The target is a DUF86 domain-containing protein from Methanofastidiosum, possibly just one domain of it.

Target sequence: MHVKYNYFGDIIYKINILKNSLGILESEGLEVSEFKDELDSIYCEINNSIKTKNYDPHVRNEVLREYISLKRRIFNFMHKQPQII

Starting nanobody, numbered sequentially along the chain: QVQLVESGGGLVQAGGSLRLSCAASGSTSSINSMGWYRQAPGKQRELVATIHPFGFLLYADSVKGRFTISRDNAKNTVYLQMNSLKPEDTAVYYCRHIDIGPGGNDDYWGQGTQVTVSS

Folding the sequences together gives this model.
Amino acid sequence: MHVKYNYFGDIIYKINILKNSLGILESEGLEVSEFKDELDSIYCEINNSIKTKNYDPHVRNEVLREYISLKRRIFNFMHKQPQII
Amino acid sequence: QVQLVESGGGLVQAGGSLRLSCAASGSTSSINSMGWYRQAPGKQRELVATIHPFGFLLYADSVKGRFTISRDNAKNTVYLQMNSLKPEDTAVYYCRHIDIGPGGNDDYWGQGTQVTVSS
């Protein structure tokens, strides 16, 4: 439990920060619904892994790759936006 | 438990410049967003400029190219450099500070500082 929770714990912390940051950007008028949907998908993968007690390292690695990809695409989206609110 | 102190407002002629400052004191998160909103009489409060974690900036279209937001993380202070001021920039300017945490965000507003641009 403790070791497996630490692996997901770090990813969950980062995803929660990203979710709450997206909420601020949304309140400022940016269209981020697609990114919020992808975040929800990552949460679902994590929650399913915890619910079934399946702490397969391949699942954790895939979640990490999805997080990194999403974060990069959000960053690129921000750089392309006209700053119109 | 975060307190915001705005300064730098005042009266200025069109074409002039002002620099607003907002210092955040108290317990703040290392991950936060800060920025400036403004409200003119009879109008809704609108975003002017915000700065987000990792240096991402947003500006209202009406101020882009004339206003520059910056921050000093060591002082927990955000600045708004306002150049080429126009009478339509006349408003009360409010500082906003948002602490971003894994369990949610904590949102704080300053009392506002008046900016008046005469023609």

All structures and binding changes here come from a model's prediction of each variant's interface, not from measurement.

The first candidate is F56D, in the nanobody's CDR2, where the phenylalanine rests against target L25 and M78. The change is predicted to hurt binding badly compared with the starting design, our reference. The model can no longer place the nanobody with confidence. A carboxylate is costly to bury between leucine and methionine, which is the likely trouble.

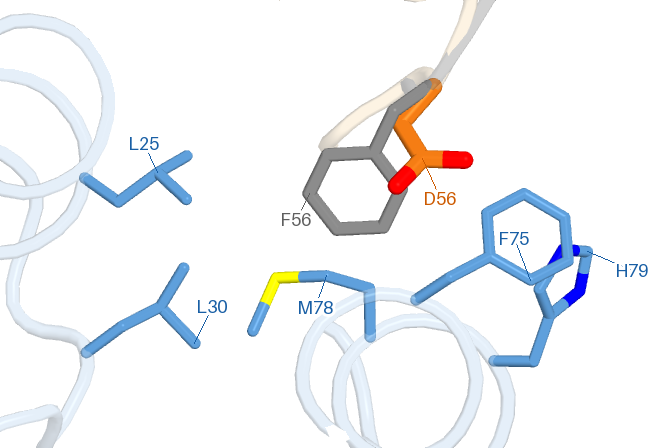
F56D laid onto the earlier pose near target L25, M78 and F75, with the old side chain gray, the new one orange and target residues blue. Each close-up shows one of several predicted models, with close polar atoms joined by dashes; some don't hold up in repeat predictions, and the text doesn't count them.

P102L replaces a CDR3 proline that lies against target Y13. This sequence is predicted to bind more loosely than the reference. The leucine keeps Y13 and adds target N16, while binder P53 reaches target I17 and binder F56 trades target L25 for L18 and K71. Proline may be holding the loop in a useful shape, something the extra contacts cannot replace.

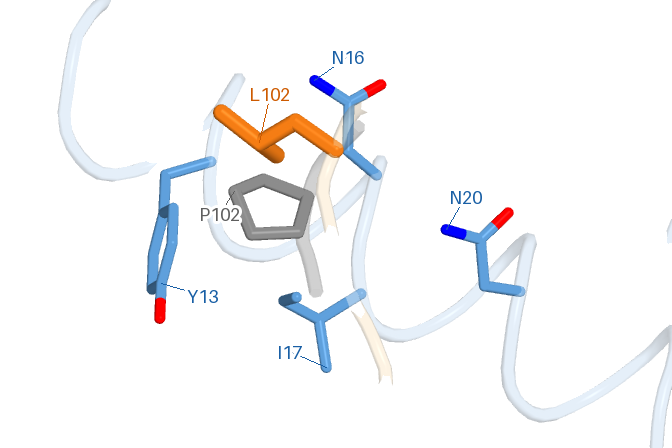
P102L beside target Y13, N16, I17 and N20.

S33G+Y59M alters two residues at the margin: S33 in CDR1 grazes target I24, and Y59 in CDR2 grazes target Q83 and I85. The variant performs far worse than the reference in the prediction, and no reliable pose emerges. Such faint contacts hardly explain this, and the pair doesn't tell us which swap is responsible.

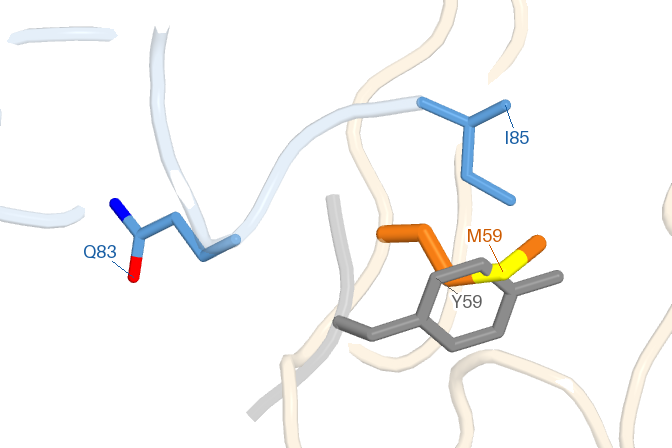
Y59M near target Q83 and I85.

In L57H+N105Y, the CDR2 leucine only brushes target Q83, while the CDR3 asparagine hydrogen-bonds to the backbone of target N20. Together the swaps are predicted to hurt binding. H57 finds no steady partner, Y105 leans on target I24 in place of the backbone bond, and binder T50 loses its hydrogen bond to target E28. Giving up two polar links for a nonpolar contact looks like a poor exchange.

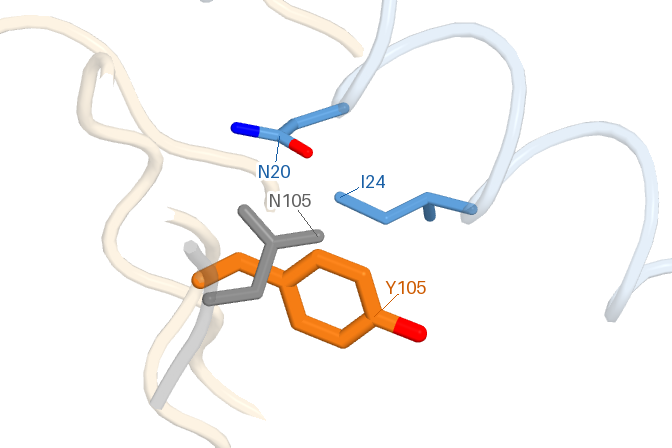
N105Y with target N20 and I24.

Next is P53W, at a CDR2 proline with no lasting target contact. The sequence is predicted to bind more tightly, and it becomes the reference. The tryptophan lies against target I17 and hydrogen-bonds to target S21, and binder S33 settles onto target I24. An indole offers a broad nonpolar face and an NH donor, which seems well matched to a helix presenting isoleucine and serine one turn apart.

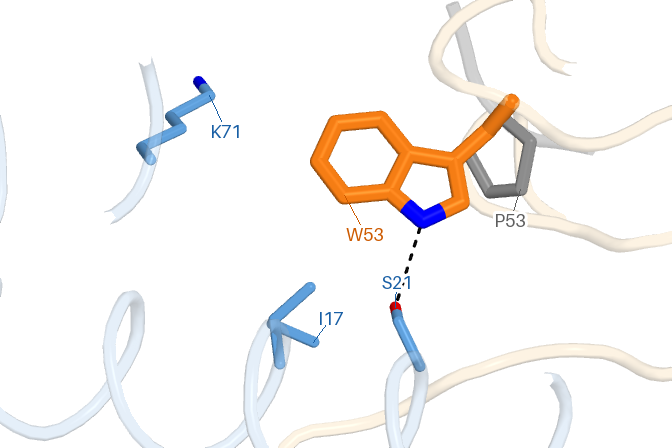
P53W among target I17, S21 and K71.

S33M lengthens the serine now touching target I24. In the model, this variant performs on par with the reference, so the serine stays. Methionine keeps the I24 contact, with binder F54 gaining target K71 and binder L58 gaining target I85. The site evidently has room for a flexible nonpolar chain, but the added contacts bring no clear benefit.

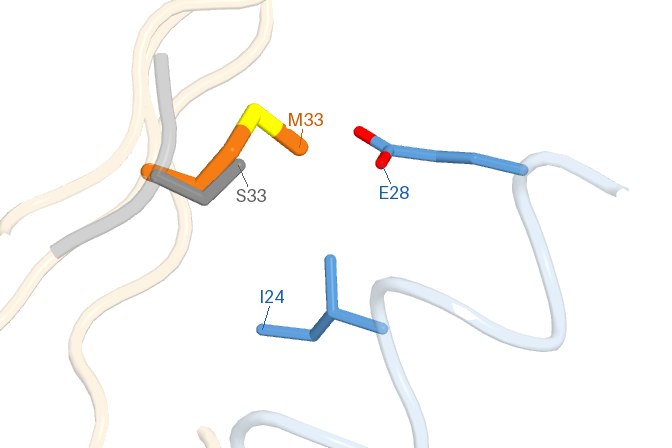
S33M next to target I24 and E28.

F54L+F56S+I100L involves two loops. In CDR2, F54 skims target S21 and F75, and F56 sits among target L25, L30, M78 and H79; in CDR3, I100 covers target I17 and I24. The combination is predicted to hurt binding severely. The nanobody docks differently, with L54 on target I24, S56 hydrogen-bonded to target N20, and L100 against target L18 and K71. A polar serine in a greasy site could have helped unseat it, though any of the three may contribute.

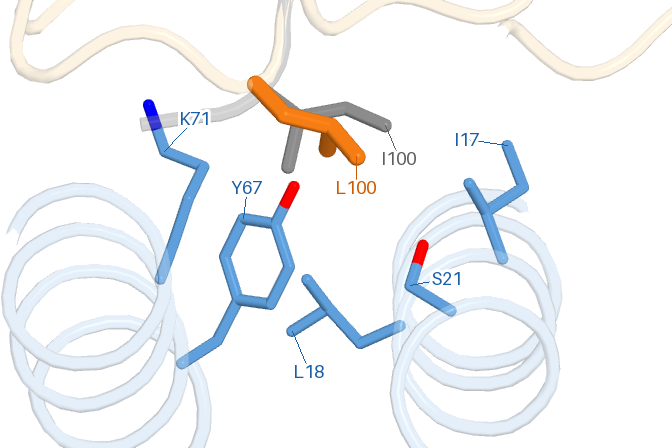
I100L with the old binder laid onto the new pose, showing target I17, L18, S21, Y67 and K71.

L57F+G104F puts rings at L57, which now contacts target Q83, and at G104 in CDR3, which lightly touches target N20. The sequence is expected to bind far more loosely than the reference, and the model finds no convincing docking. Either ring might crowd the interface, or CDR3 may need a backbone conformation that glycine adopts most easily.

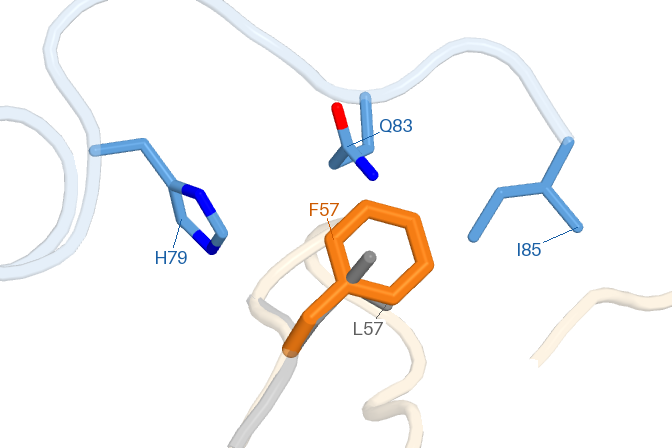
L57F laid onto the earlier pose, near target H79, Q83 and I85.

S33R+T50I+G55A changes the serine against target I24, the CDR2 threonine that touches and hydrogen-bonds to target E28, and a CDR2 glycine with no steady contact. Its computed performance is far below the reference. R33 keeps I24 and forms a salt bridge with E28, I50 touches E28 but cannot hydrogen-bond to it, and A55 just reaches target H79. Binder L47 and L58 come away from E28, and binder I100 from target I17. The salt bridge apparently cannot make up for the disturbed fit around the glutamate.

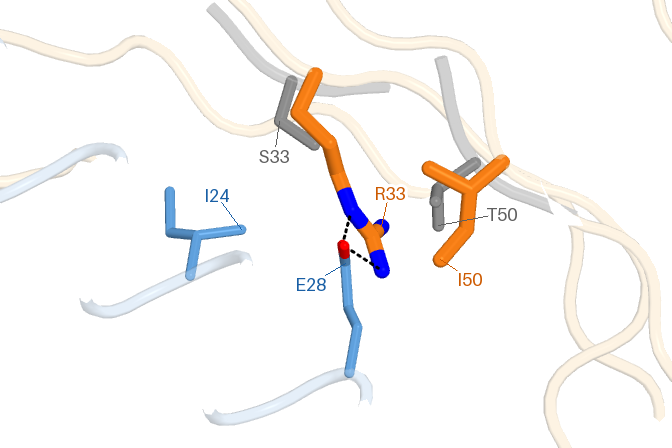
S33R and T50I beside target I24 and E28.

S33F+F54N+F56L takes the serine on target I24, the ring grazing target S21 and F75, and the ring among target L25, L30, M78 and H79. These swaps are predicted to hurt binding greatly, leaving no dependable pose. Added bulk at 33 and lost aromatic surface in CDR2 are both plausible causes, and I can't separate them.

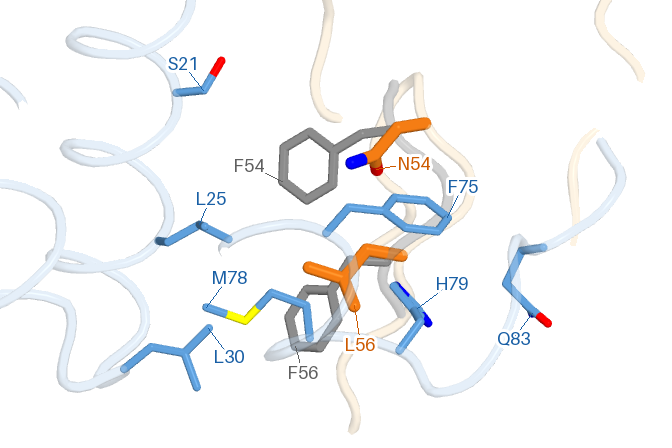
F56L and F54N laid onto the earlier pose, with target S21, L25, L30, F75 and M78.

S33G now comes alone, removing the small side chain that touches target I24. The sequence is predicted to bind much more loosely than the reference, again without a settled pose. So this swap could by itself account for the earlier S33G+Y59M result. Since serine and methionine both serve here, the hydroxyl is probably unimportant; glycine may leave a gap or make the end of CDR1 too mobile.

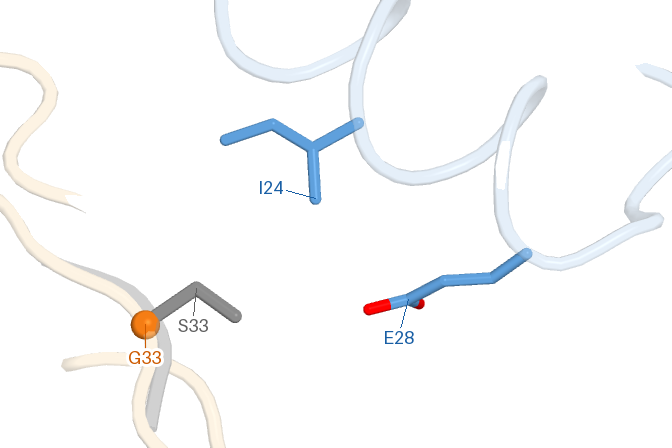
S33G laid onto the earlier pose, by target I24 and E28.

S33V+F56A+I100V revisits the serine on target I24, the phenylalanine among target L25, L30, M78 and H79, and the isoleucine over target I17 and I24. The variant is predicted to outperform the reference and takes its place. V33 keeps I24, A56 meets target F75 and M78, and V100 touches I17 and target N20. Binder H52, W53 and L57 gain target M78, K71 and H79, respectively. My reading is that smaller nonpolar side chains let CDR2 sit closer to the target's later helix, though no single swap can take the credit. Position 56 clearly can do without a ring in this setting.

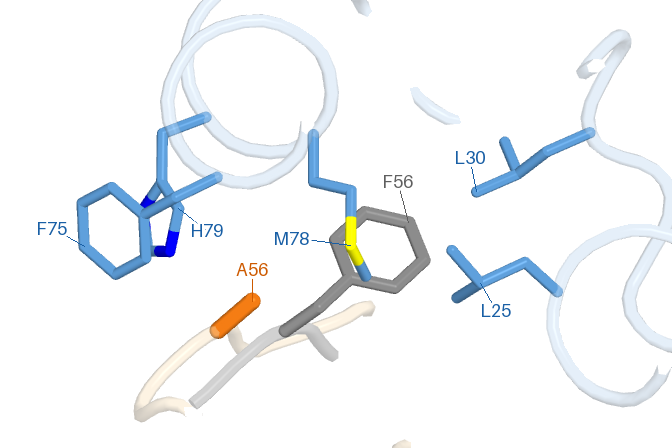
F56A among target L25, L30, F75, M78 and H79.

W53P+A56F restores two starting residues, removing the tryptophan that engages target I17, S21 and K71 and the alanine against target F75 and M78. The change is predicted to hurt binding. P53 has no steady contact, F56 returns to target L25, L30 and M78, and binder Y59 gains a backbone hydrogen bond with target I85. Binder H52 loses M78, and binder F54 loses both M78 and target I74. Losing the indole probably matters, given its earlier benefit, and the ring at 56 may also keep its neighbors off the helix.

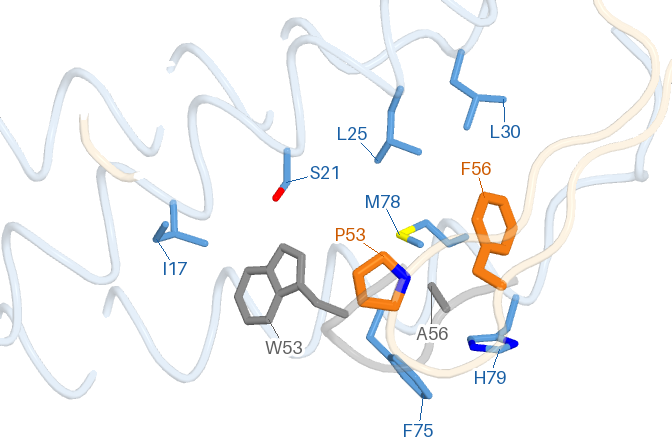
A56F and W53P with target I17, S21, L25, L30 and M78.

I31F+D99N pairs a CDR1 isoleucine lying on target Y13 and I17 with a CDR3 aspartate that has no steady target contact. This sequence is predicted to bind more tightly and becomes the reference. F31 has the same two partners, N99 still stays clear of the target, and binder L57 loses its packing against target H79. The contacts don't explain the gain. A ring may cover Y13 and I17 better, or removing the charge may help indirectly.

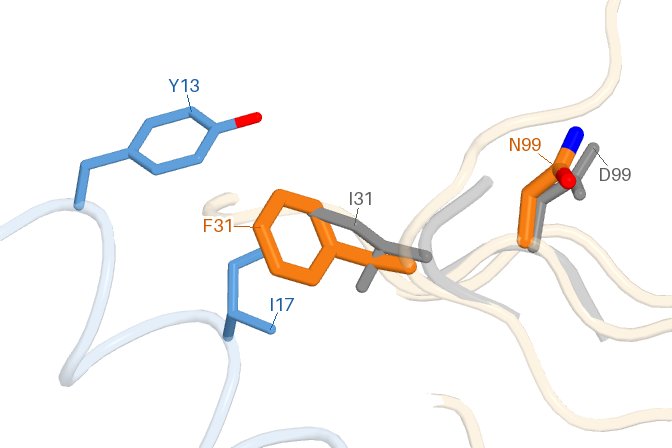
I31F and D99N, with target Y13 and I17.

V33I+L58Q+G101P changes the valine on target I24, a CDR2 leucine spanning target E28, L30, Q83 and I85, and a CDR3 glycine whose backbone bonds to target N20. In the prediction it performs far worse than the reference. I33 and P101 preserve their contacts, but Q58 only skims target L25, E28, L30 and M78. E28 loses its hydrogen bonds to binder T50 and H52 and pairs with binder Y37 and R96 instead, while binder W53 gains target L18. This suggests a slipped interface, perhaps because glutamine cannot supply the leucine's nonpolar support.

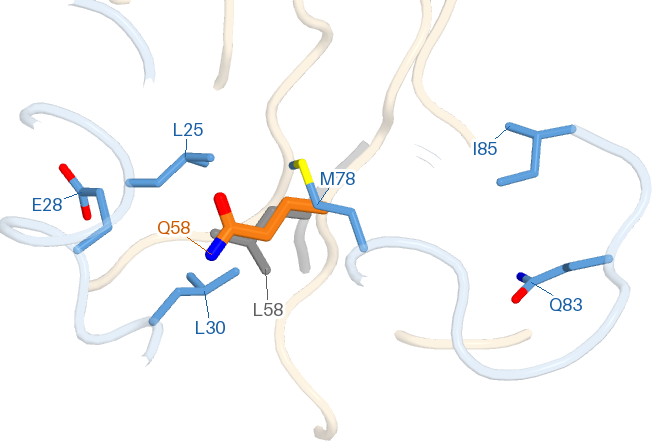
L58Q near target L25, E28, L30, M78, Q83 and I85.

F54L+G55V+L58W lies wholly in CDR2. F54 by now nestles among target K71, I74, F75 and M78, G55 brushes target F75 and H79, and L58 spans target E28, L30, Q83 and I85. The swaps are predicted to hurt binding heavily. L54 retains only K71, V55 grazes F75, and W58 lies against L30, Q83 and target Q81. The hydrogen bonds from binder T50 to E28 and from the binder L57 backbone to H79 both disappear. Less bulk at 54 and more at 55 and 58 probably spoil the loop's fit.

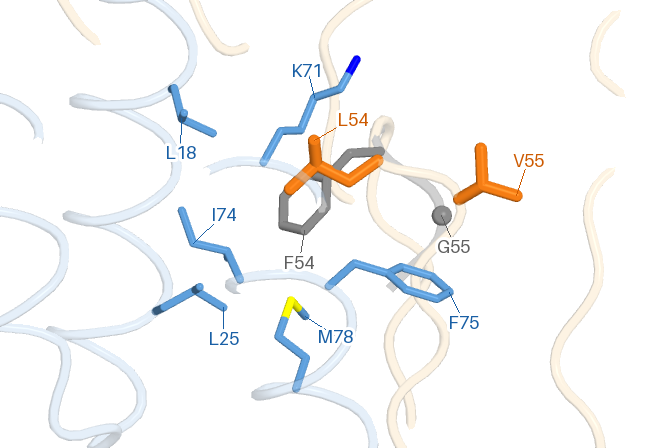
F54L and G55V with target K71, I74, F75 and M78.

The best design therefore carries I31F+S33V+P53W+F56A+D99N+I100V. It has a confidently modelled interface and is predicted to bind far better than the starting nanobody.

Final sequence: QVQLVESGGGLVQAGGSLRLSCAASGSTSSFNVMGWYRQAPGKQRELVATIHWFGALLYADSVKGRFTISRDNAKNTVYLQMNSLKPEDTAVYYCRHINVGPGGNDDYWGQGTQVTVSS

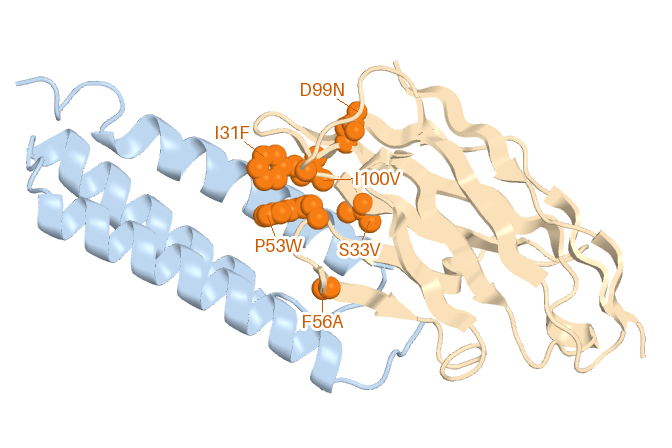
The whole final complex, with the target pale blue, the binder pale orange and the side chains that differ from the start as orange spheres.

For this target, the predictions favor close nonpolar cover of its helices, held in register by a few hydrogen bonds. Tryptophan at binder 53, spanning target I17, S21 and K71, is the one gain traced to a single swap. Binder F31 and P102 cover target Y13, V100 adds to I17, and V33 and I98 cover target I24. On the later helix, the favored arrangement is an aromatic at binder 54 with a small nonpolar residue at 56, both against target F75 and M78. Leucines at binder 47 and 58 flank target E28 and I85.

Among the polar links, binder T50 and H52 hold E28, and every candidate seen to lose the T50 bond fares worse. Binder N105 and the backbone at 101 and 102 hold target N20, while the backbone at 57 and 59 holds target H79 and Q83. The predictions argue against glycine at 33, aspartate at 56 and leucine in place of P102. More tentatively, since these swaps come only in combinations, they discourage removing the ring at 54, enlarging G55 or G104, and making 58 polar or bulky.